Learning to design a minibinder against a PEP-utilizing enzyme

The target is a PEP-utilizing enzyme from Rhodococcus pyridinivorans.

Target sequence: MNSNEVNSTMSGNWRVASPGEVRGRAVVVRSQVDLARVTPGSVLVATQTDVNYAAQMLTAAAVLTEDGGRYSHAAIFCRENAIPCMVGIEGLLDAVTDGAEIVVSTGNRTLEIREVQA

Starting binder sequence: MEKLEKLAEEGLKEFKEWLENNFDDSDIKSEKEYKKKLRKYVKENLSPRISDYASPEDLIKLMEKAWERQ

In silico complex, binder last:
């Protein structure tokens, strides 16, 4: 049974900077040291990005940010490079635990978050 | 210069609001196109307000740098 698995869904009127439907492991980036954990297929989760994240954003399956608008650097970078991306996701870092499996739907503007409790 | 940095932050906010009101995502699909519109906006709309203490190029560089951290 799935008694130690917690599933939750977030939805909202978030900005879709670049469309996509992906599934991957969340990497919560709070500082530069966390970027080392971003690998191909990761879902990069951050409050916001900057130019130093570019290599990791190119390899990520998706980029999700709590802050930002349709013209943030993250939004335009991901749009230019066709990397699935949503921005302005209020409460994102509170809802996503590092390492959680996330199903990202830009078409529905939803995140399904699958965590395993100890 | 602290005054110019504050003006760059305010200018960037003003520019992004102008983009929201005048363009769609299909009009701005790259960093290059974003920066091209930013430079034009500064020269046409902001430079008359700063001529006494900065060049438009100085303001543009600061605004671009601020944007790159978003």
């Amino acid at each position: 049974m799935n008694s130690n698995e917690v599933n939750s869904t977030m939805s909202g009127n978030w900005r879709v900077a670049s469309p996509g439907e992906v599934r991957g492991r969340a990497v919560v980036v709070r500082s530069q040291v966390d970027l080392a954990r971003v690998t191909p297929g990761s879902v990069l989760v951050a409050t916001q990005t900057d130019v130093n994240y570019a290599a990791q954003m190119l390899t990520a399956a998706a980029v999700l940010t709590e802050d930002g608008g349709r013209y943030s650097h993250a939004a335009i970078f991901c749009r230019e490079n066709a990397i699935p991306c949503m921005v302005g996701i209020e409460g994102l870092l509170d809802a996503v635990t590092d390492g959680a499996e996330i199903v990202v739907s830009t078409g529905n503007r939803t995140l399904e978050i699958r965590e395993v409790q100890a | 210069m602290e005054k110019l940095e504050k003006l760059a932050e305010e200018g960037l906010k003003e520019f992004k609001e102008w983009l929201e009101n005048n363009f769609d995502d299909s009009d701005i699909k790259s960093e290059k196109e974003y920066k091209k519109k930013l430079r034009k906006y500064v020269k046409e709309n902001l430079s008359p307000r700063i001529s006494d203490y900065a060049s438009p190029e100085d303001l543009i560089k600061l605004m671009e740098k601020a944007w790159e951290r978003q």

Every structure and every effect on binding described here is a computed prediction, not a laboratory measurement.

Step 1. Assume K16H is introduced into the binder's first helix. Is binding predicted to drop?

Result: No, it is predicted to rise. K16 only grazes target Y71, whereas H16 packs against it, plausibly because a flat ring suits the tyrosine better than a flexible, charged chain. Binder F23 loses a backbone hydrogen bond to target R70. The mutant becomes the parent sequence, the best design so far, on which the next mutation is made.

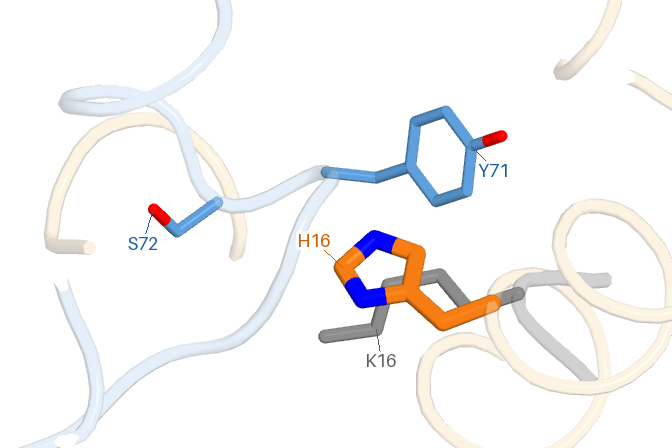
K16H beside target Y71 and S72, with the old side chain gray, the new one orange and target residues blue. In every panel, a dashed line is a polar contact in that particular model; the text counts only contacts that most of the models share.

Step 2. Is F23W, in the loop after the first helix, an upgrade over the parent sequence?

Result: No, it is predicted to be a sideways move. F23 only brushes target Y71, while W23 hydrogen-bonds to it through its backbone. Neighboring binder residues gain packing, but D25 stops packing against target R79, so the changes may cancel. The parent keeps F23.

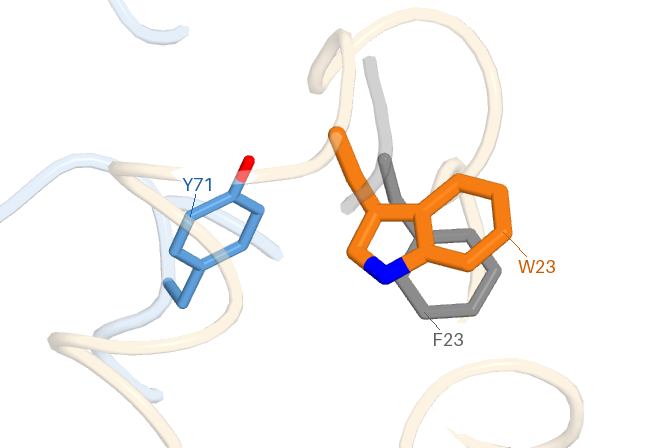
F23W beside target Y71.

Step 3. Does H16Q+D25W+I28V reduce how well the binder holds onto the target?

Result: No, the predicted hold becomes firmer. Q16 still packs against target Y71, and its amide adds a hydrogen bond to that residue's backbone. In the loop, W25 rests against target R70 and R79, giving up the aspartate's salt bridges, while V28 keeps the isoleucine's contacts. No single mutation can be credited, and all three carry forward.

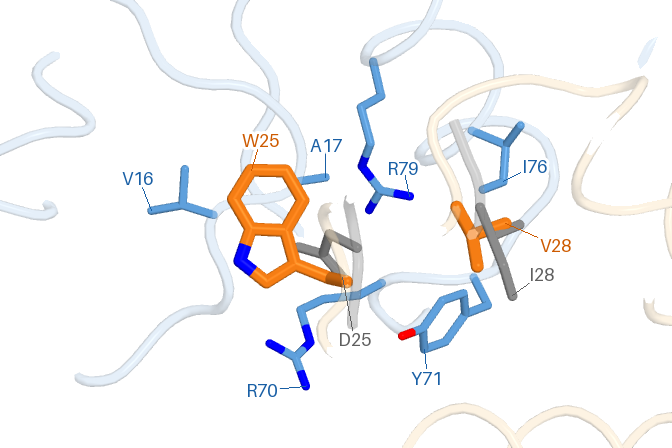
D25W+I28V near target R70, Y71, I76 and R79.

Step 4. Suppose the binder's loop receives W25P+K29V+S30T. Is binding expected to fall?

Result: No, it is expected to rise. P25 retains the packing against target R70 and R79 and adds a backbone hydrogen bond to the latter. V29 and T30 preserve their predecessors' contacts around target R79 and E80. Proline and beta-branched residues restrict the backbone, so together they may steady the loop. All three join the parent sequence.

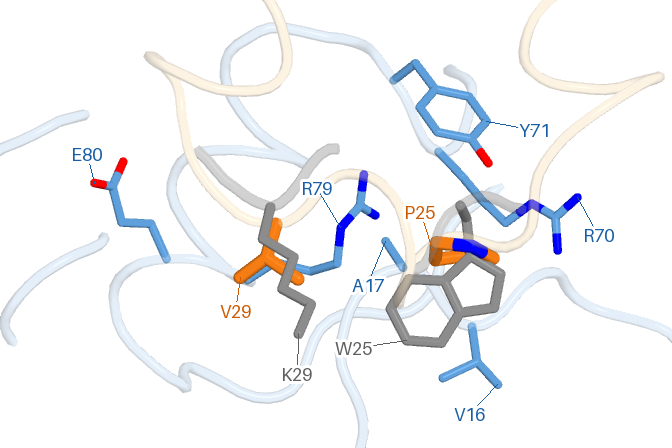
W25P+K29V near target R70, Y71, R79 and E80.

Step 5. Does F23H+V29I+E68D improve on the parent sequence?

Result: No, it is a large predicted downgrade. H23 loses the backbone hydrogen bond to target Y71 that F23 makes in this parent. I29 leaves target R79 and E80 for Y71, and binder P25 lets go of target R79. In the third helix, D68 gains contact with target V51, apparently too little to offset the disturbed loop. The parent stands.

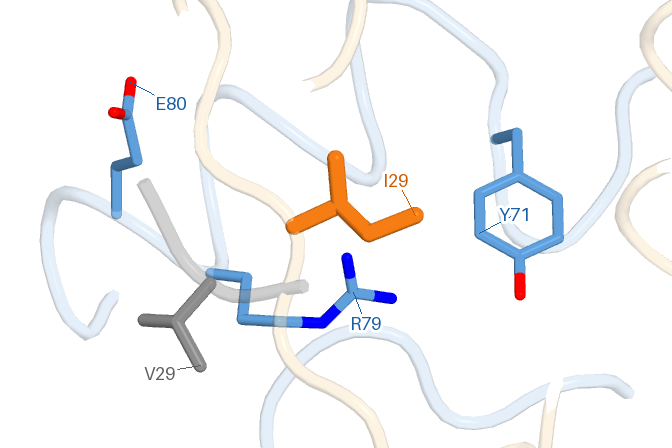
V29I near target Y71, R79 and E80.

Step 6. Does E31S+Y34F+E68Q loosen the binder's grip?

Result: No, the modelled grip tightens. In the second helix, S31 keeps a backbone hydrogen bond to target E80, and F34 packs against target Y71 and I76 without needing a hydroxyl. Where E68 hardly reaches target V51, Q68 packs against it and bonds backbone to backbone. The new contacts cluster in the third helix, though no mutation is tested alone. All three carry forward.

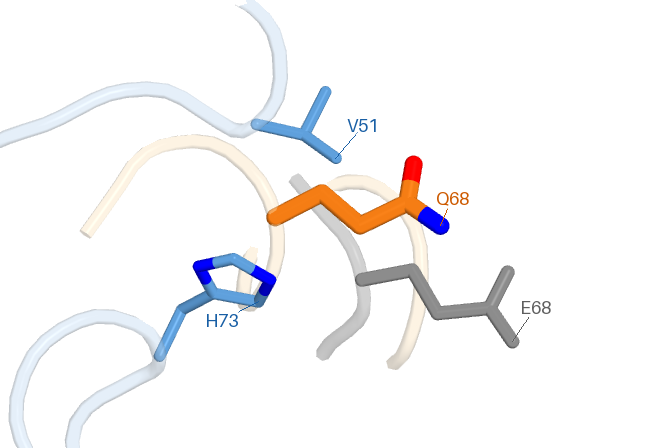
E68Q beside target V51 and H73.

Step 7. Assume K40E+I50A+D52K is introduced. Is binding predicted to drop?

Result: No, it is predicted to stay level. These positions, in the second helix and the following loop, make no lasting contact with the target before or after, which probably explains why even charge reversals matter little. The parent is unchanged.

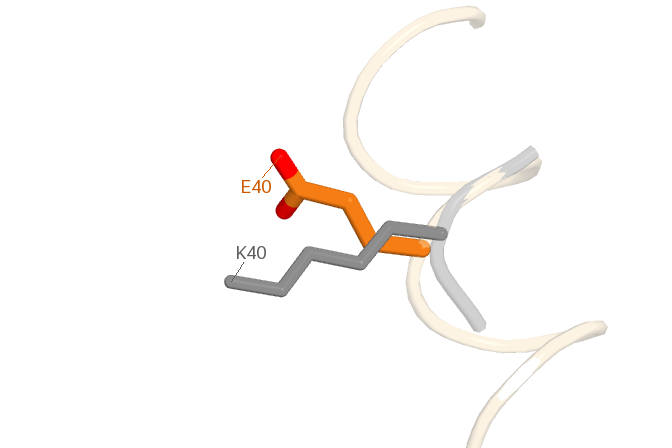
K40E, with no target residue close enough to draw.

Step 8. Is L19R+F23Y+R69N an upgrade?

Result: No, it is a steep predicted downgrade, and is discarded. R19 still packs against target Y71, but brings a charge to a hydrophobic contact. Y23 trades its backbone bond with target Y71 for packing against R70, and neutral N69 cannot keep the salt bridge to target D50. Binder P25 also loses its contacts. Any of these could contribute.

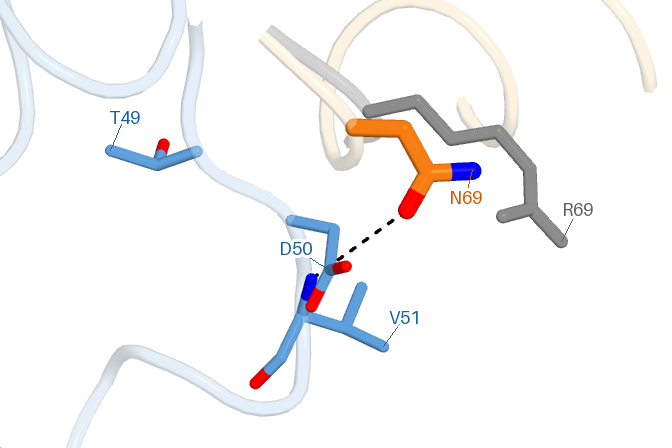
R69N near target T49, D50 and V51.

Step 9. Does L19F, in the first helix, weaken the hold on the target?

Result: Yes, the predicted hold is greatly reduced. F19 packs against target Y71 as leucine does, but binder F23 loses its bond to that tyrosine, V28 its packing there, and P25 its packing against target R79. The bulkier ring may crowd the space around the tyrosine and displace the loop. L19 stays.

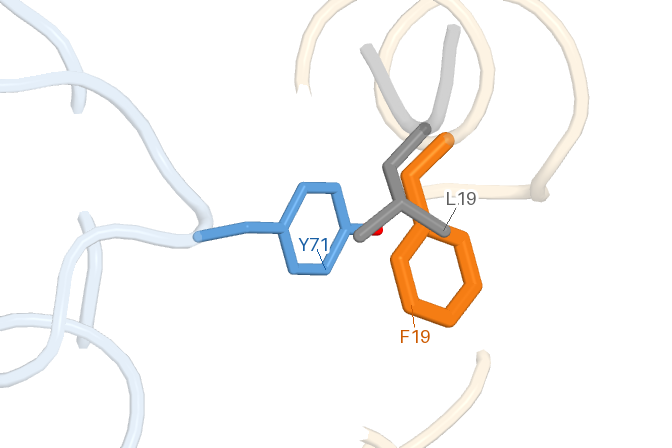
L19F beside target Y71.

Step 10. Suppose P48E is made in the second helix. Is binding expected to fall?

Result: No, it is expected to remain about the same. Neither proline nor glutamate has a steady partner on the target here, so their different chemistry seems to go unnoticed. The parent keeps P48.

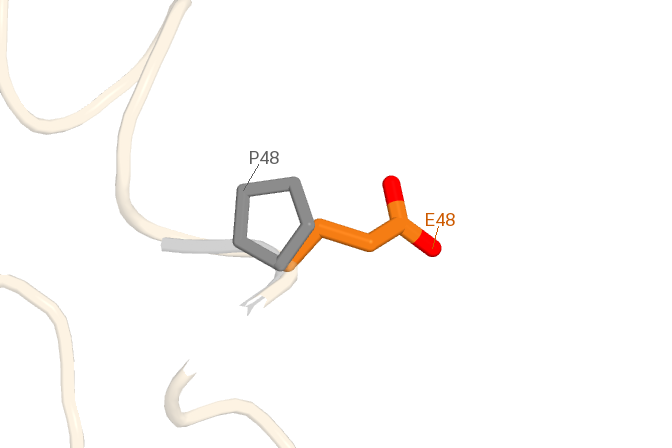
P48E, with no target residue near enough to show.

Step 11. Does L7F+F23V+E44K improve on the parent sequence?

Result: No, the prediction is a sideways move, and the mutations are left behind. Helical positions 7 and 44 do not steadily touch the target. V23 keeps the hydrogen bond to target Y71, which uses the binder's backbone and evidently needs no aromatic side chain.

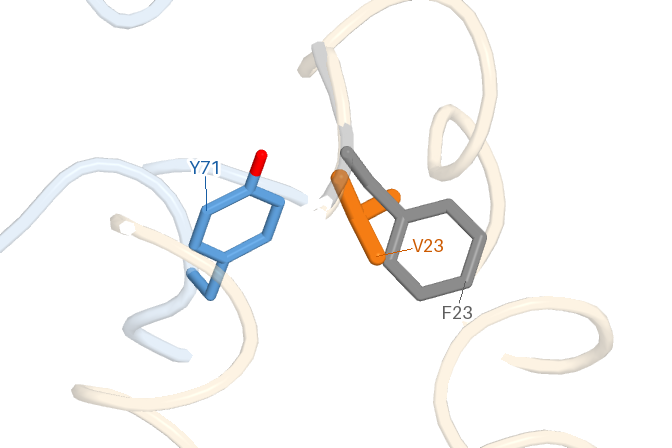
F23V beside target Y71.

Step 12. Does P25E+V29L+Q70H reduce the binder's hold?

Result: Yes, the computed hold is far weaker. Despite its negative charge, E25 merely skims target R70 and loses R79. L29 abandons target R79 and E80 for Y71. At the binder's tail, H70 engages target Q48 in place of T49 and S72. Both loop and tail shift, so the cause cannot be narrowed to one. The parent stands.

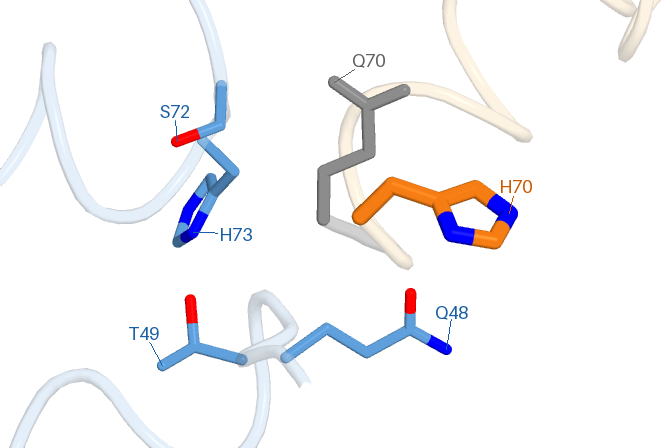
Q70H near target Q48, T49, S72 and H73.

Step 13. Assume E64I is introduced into the third helix. Is binding predicted to drop?

Result: No, it is predicted to stay level. The end of this helix meets the target, but position 64 has no stable contact with either side chain, so the added hydrophobic surface likely goes unused. E64 stays.

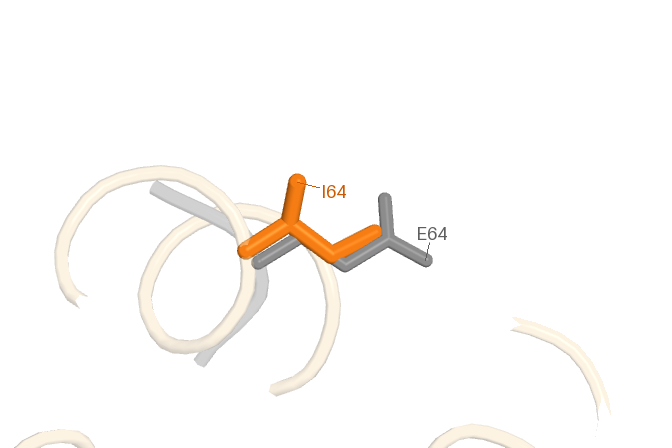
E64I, with no target residue within drawing range.

Step 14. Is D24V+P25D+R69H an upgrade over the parent sequence?

Result: No, it is a predicted downgrade, and is not kept. D25 forms salt bridges with target R70 and R79, but binder E20 loses its own bridge to target R70, and binder positions 23 and 24 lose their backbone bonds to target Y71. H69 offers target D50 a hydrogen bond in place of a salt bridge. The new charge pairs seem not to repay these losses.

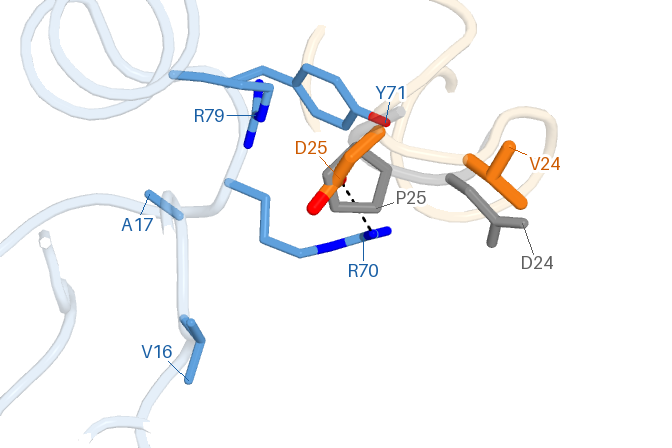
D24V+P25D near target R70, Y71 and R79.

Step 15. Does L19E+V28H+Q70Y loosen the grip?

Result: Yes, the predicted grip is much weaker. The binder can no longer be placed reliably on the target, so there are no new contacts to interpret. In the parent, which is retained, L19 and V28 both pack against target Y71, and making them polar may spoil that hydrophobic seat.

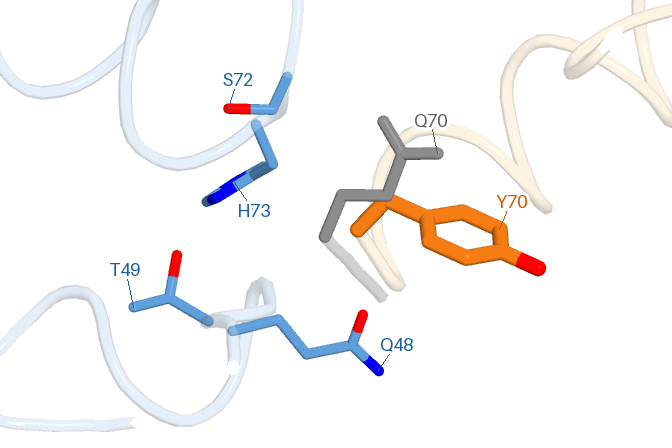
Q70Y with target Q48, T49, S72 and H73.

Step 16. Suppose E20M is made in the first helix. Is binding expected to fall?

Result: Yes, it is expected to fall sharply. Methionine preserves the packing against target R70 and Y71, but loses the salt bridge to that arginine and the hydrogen bond to its backbone. Binder F23 and P25 lose contacts too. This suggests that glutamate's polar interactions help position the loop as well. E20 stays.

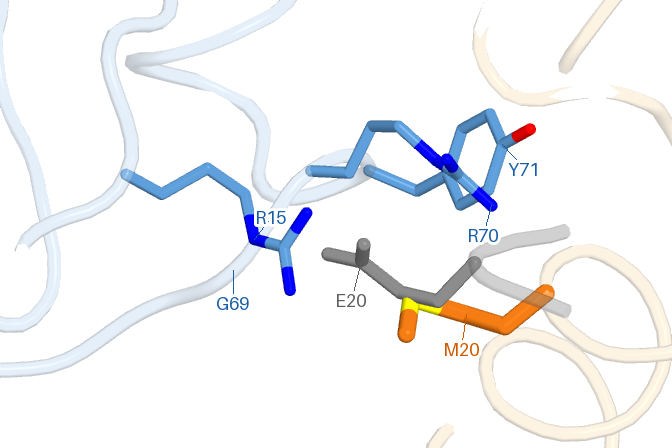
E20M near target R15, G69, R70 and Y71.

Step 17. Does V29L+S31E+R69K improve on the parent sequence?

Result: No, it is a predicted downgrade, and is set aside. L29 still packs against target R79 but loses the backbone pairing with target E80, while E31 keeps serine's backbone bond. K69, though positive, makes no salt bridge to target D50, perhaps because it lacks arginine's reach and forked tip.

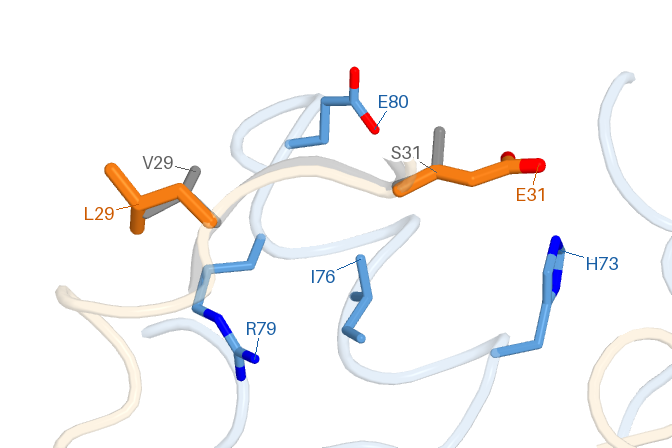
V29L+S31E near target H73, I76, R79 and E80.

Step 18. Does L19Y+E20D+R69N reduce how well the binder holds on?

Result: Yes, the predicted hold is greatly reduced, so the parent stands. D20 keeps glutamate's interactions and adds a salt bridge to target R15. However, N69 loses the bonds to target Q48 and D50, and neighboring tail contacts shift. Y19 still packs against target Y71, but may crowd it as F19 seems to.

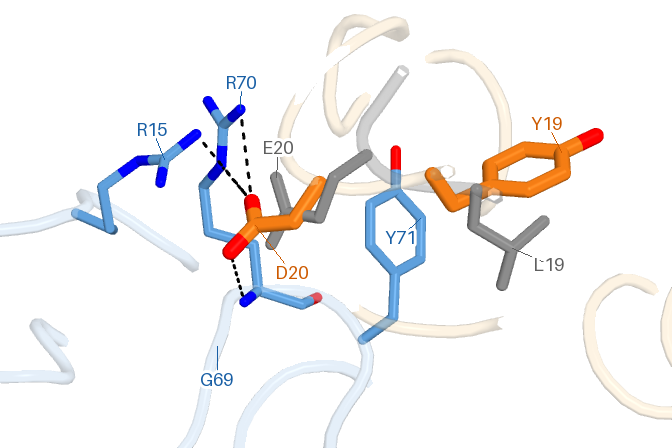
L19Y+E20D near target R15, G69, R70 and Y71.

The best design overall comes from step 6. It carries K16Q+D25P+I28V+K29V+S30T+E31S+Y34F+E68Q, has a confidently modelled interface, and is predicted to bind far better than the start.

Final binder sequence: MEKLEKLAEEGLKEFQEWLENNFDPSDVVTSKEFKKKLRKYVKENLSPRISDYASPEDLIKLMEKAWQRQ

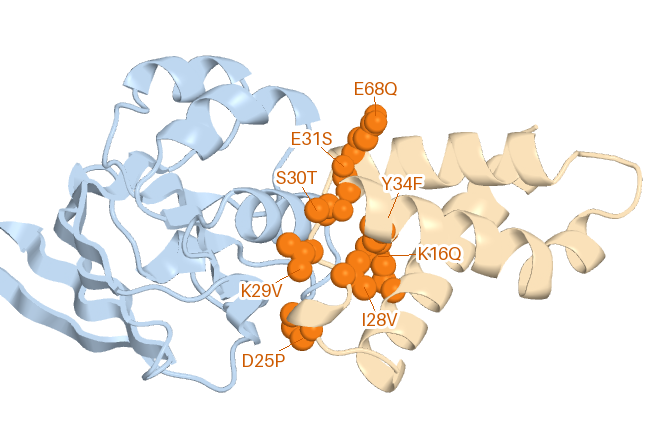
The final complex, with the target pale blue, the binder pale orange and side chains that differ from the start as orange spheres.

What does this target want from a binder? The predictions favor a snug seat for target Y71, with binder L19, V28 and F34 supplying hydrophobic packing, Q16 and W67 bonding to its backbone, and the backbones of positions 23 and 24 bonding to it too. W67, never varied, also covers target S72, H73 and I76. Leucine is favored at binder position 19, where every design with an aromatic or charged replacement fares far worse. Position 20 appears to need an acid facing target R70.

Along target R79 and E80, the predictions favor a loop of compact side chains, P25, V28, V29 and T30, with its backbone placed for hydrogen bonding. At the tail they favor Q68 against target V51, arginine at 69 for target D50, and Q70 along target T49. These loop and tail preferences come from combined mutations and are less certain individually.

The predictions argue against isoleucine or leucine at binder position 29, swapping P25 for an acid merely because target arginines are near, and giving up the salt bridges of E20 or R69. Mutations away from the interface offer no predicted gain.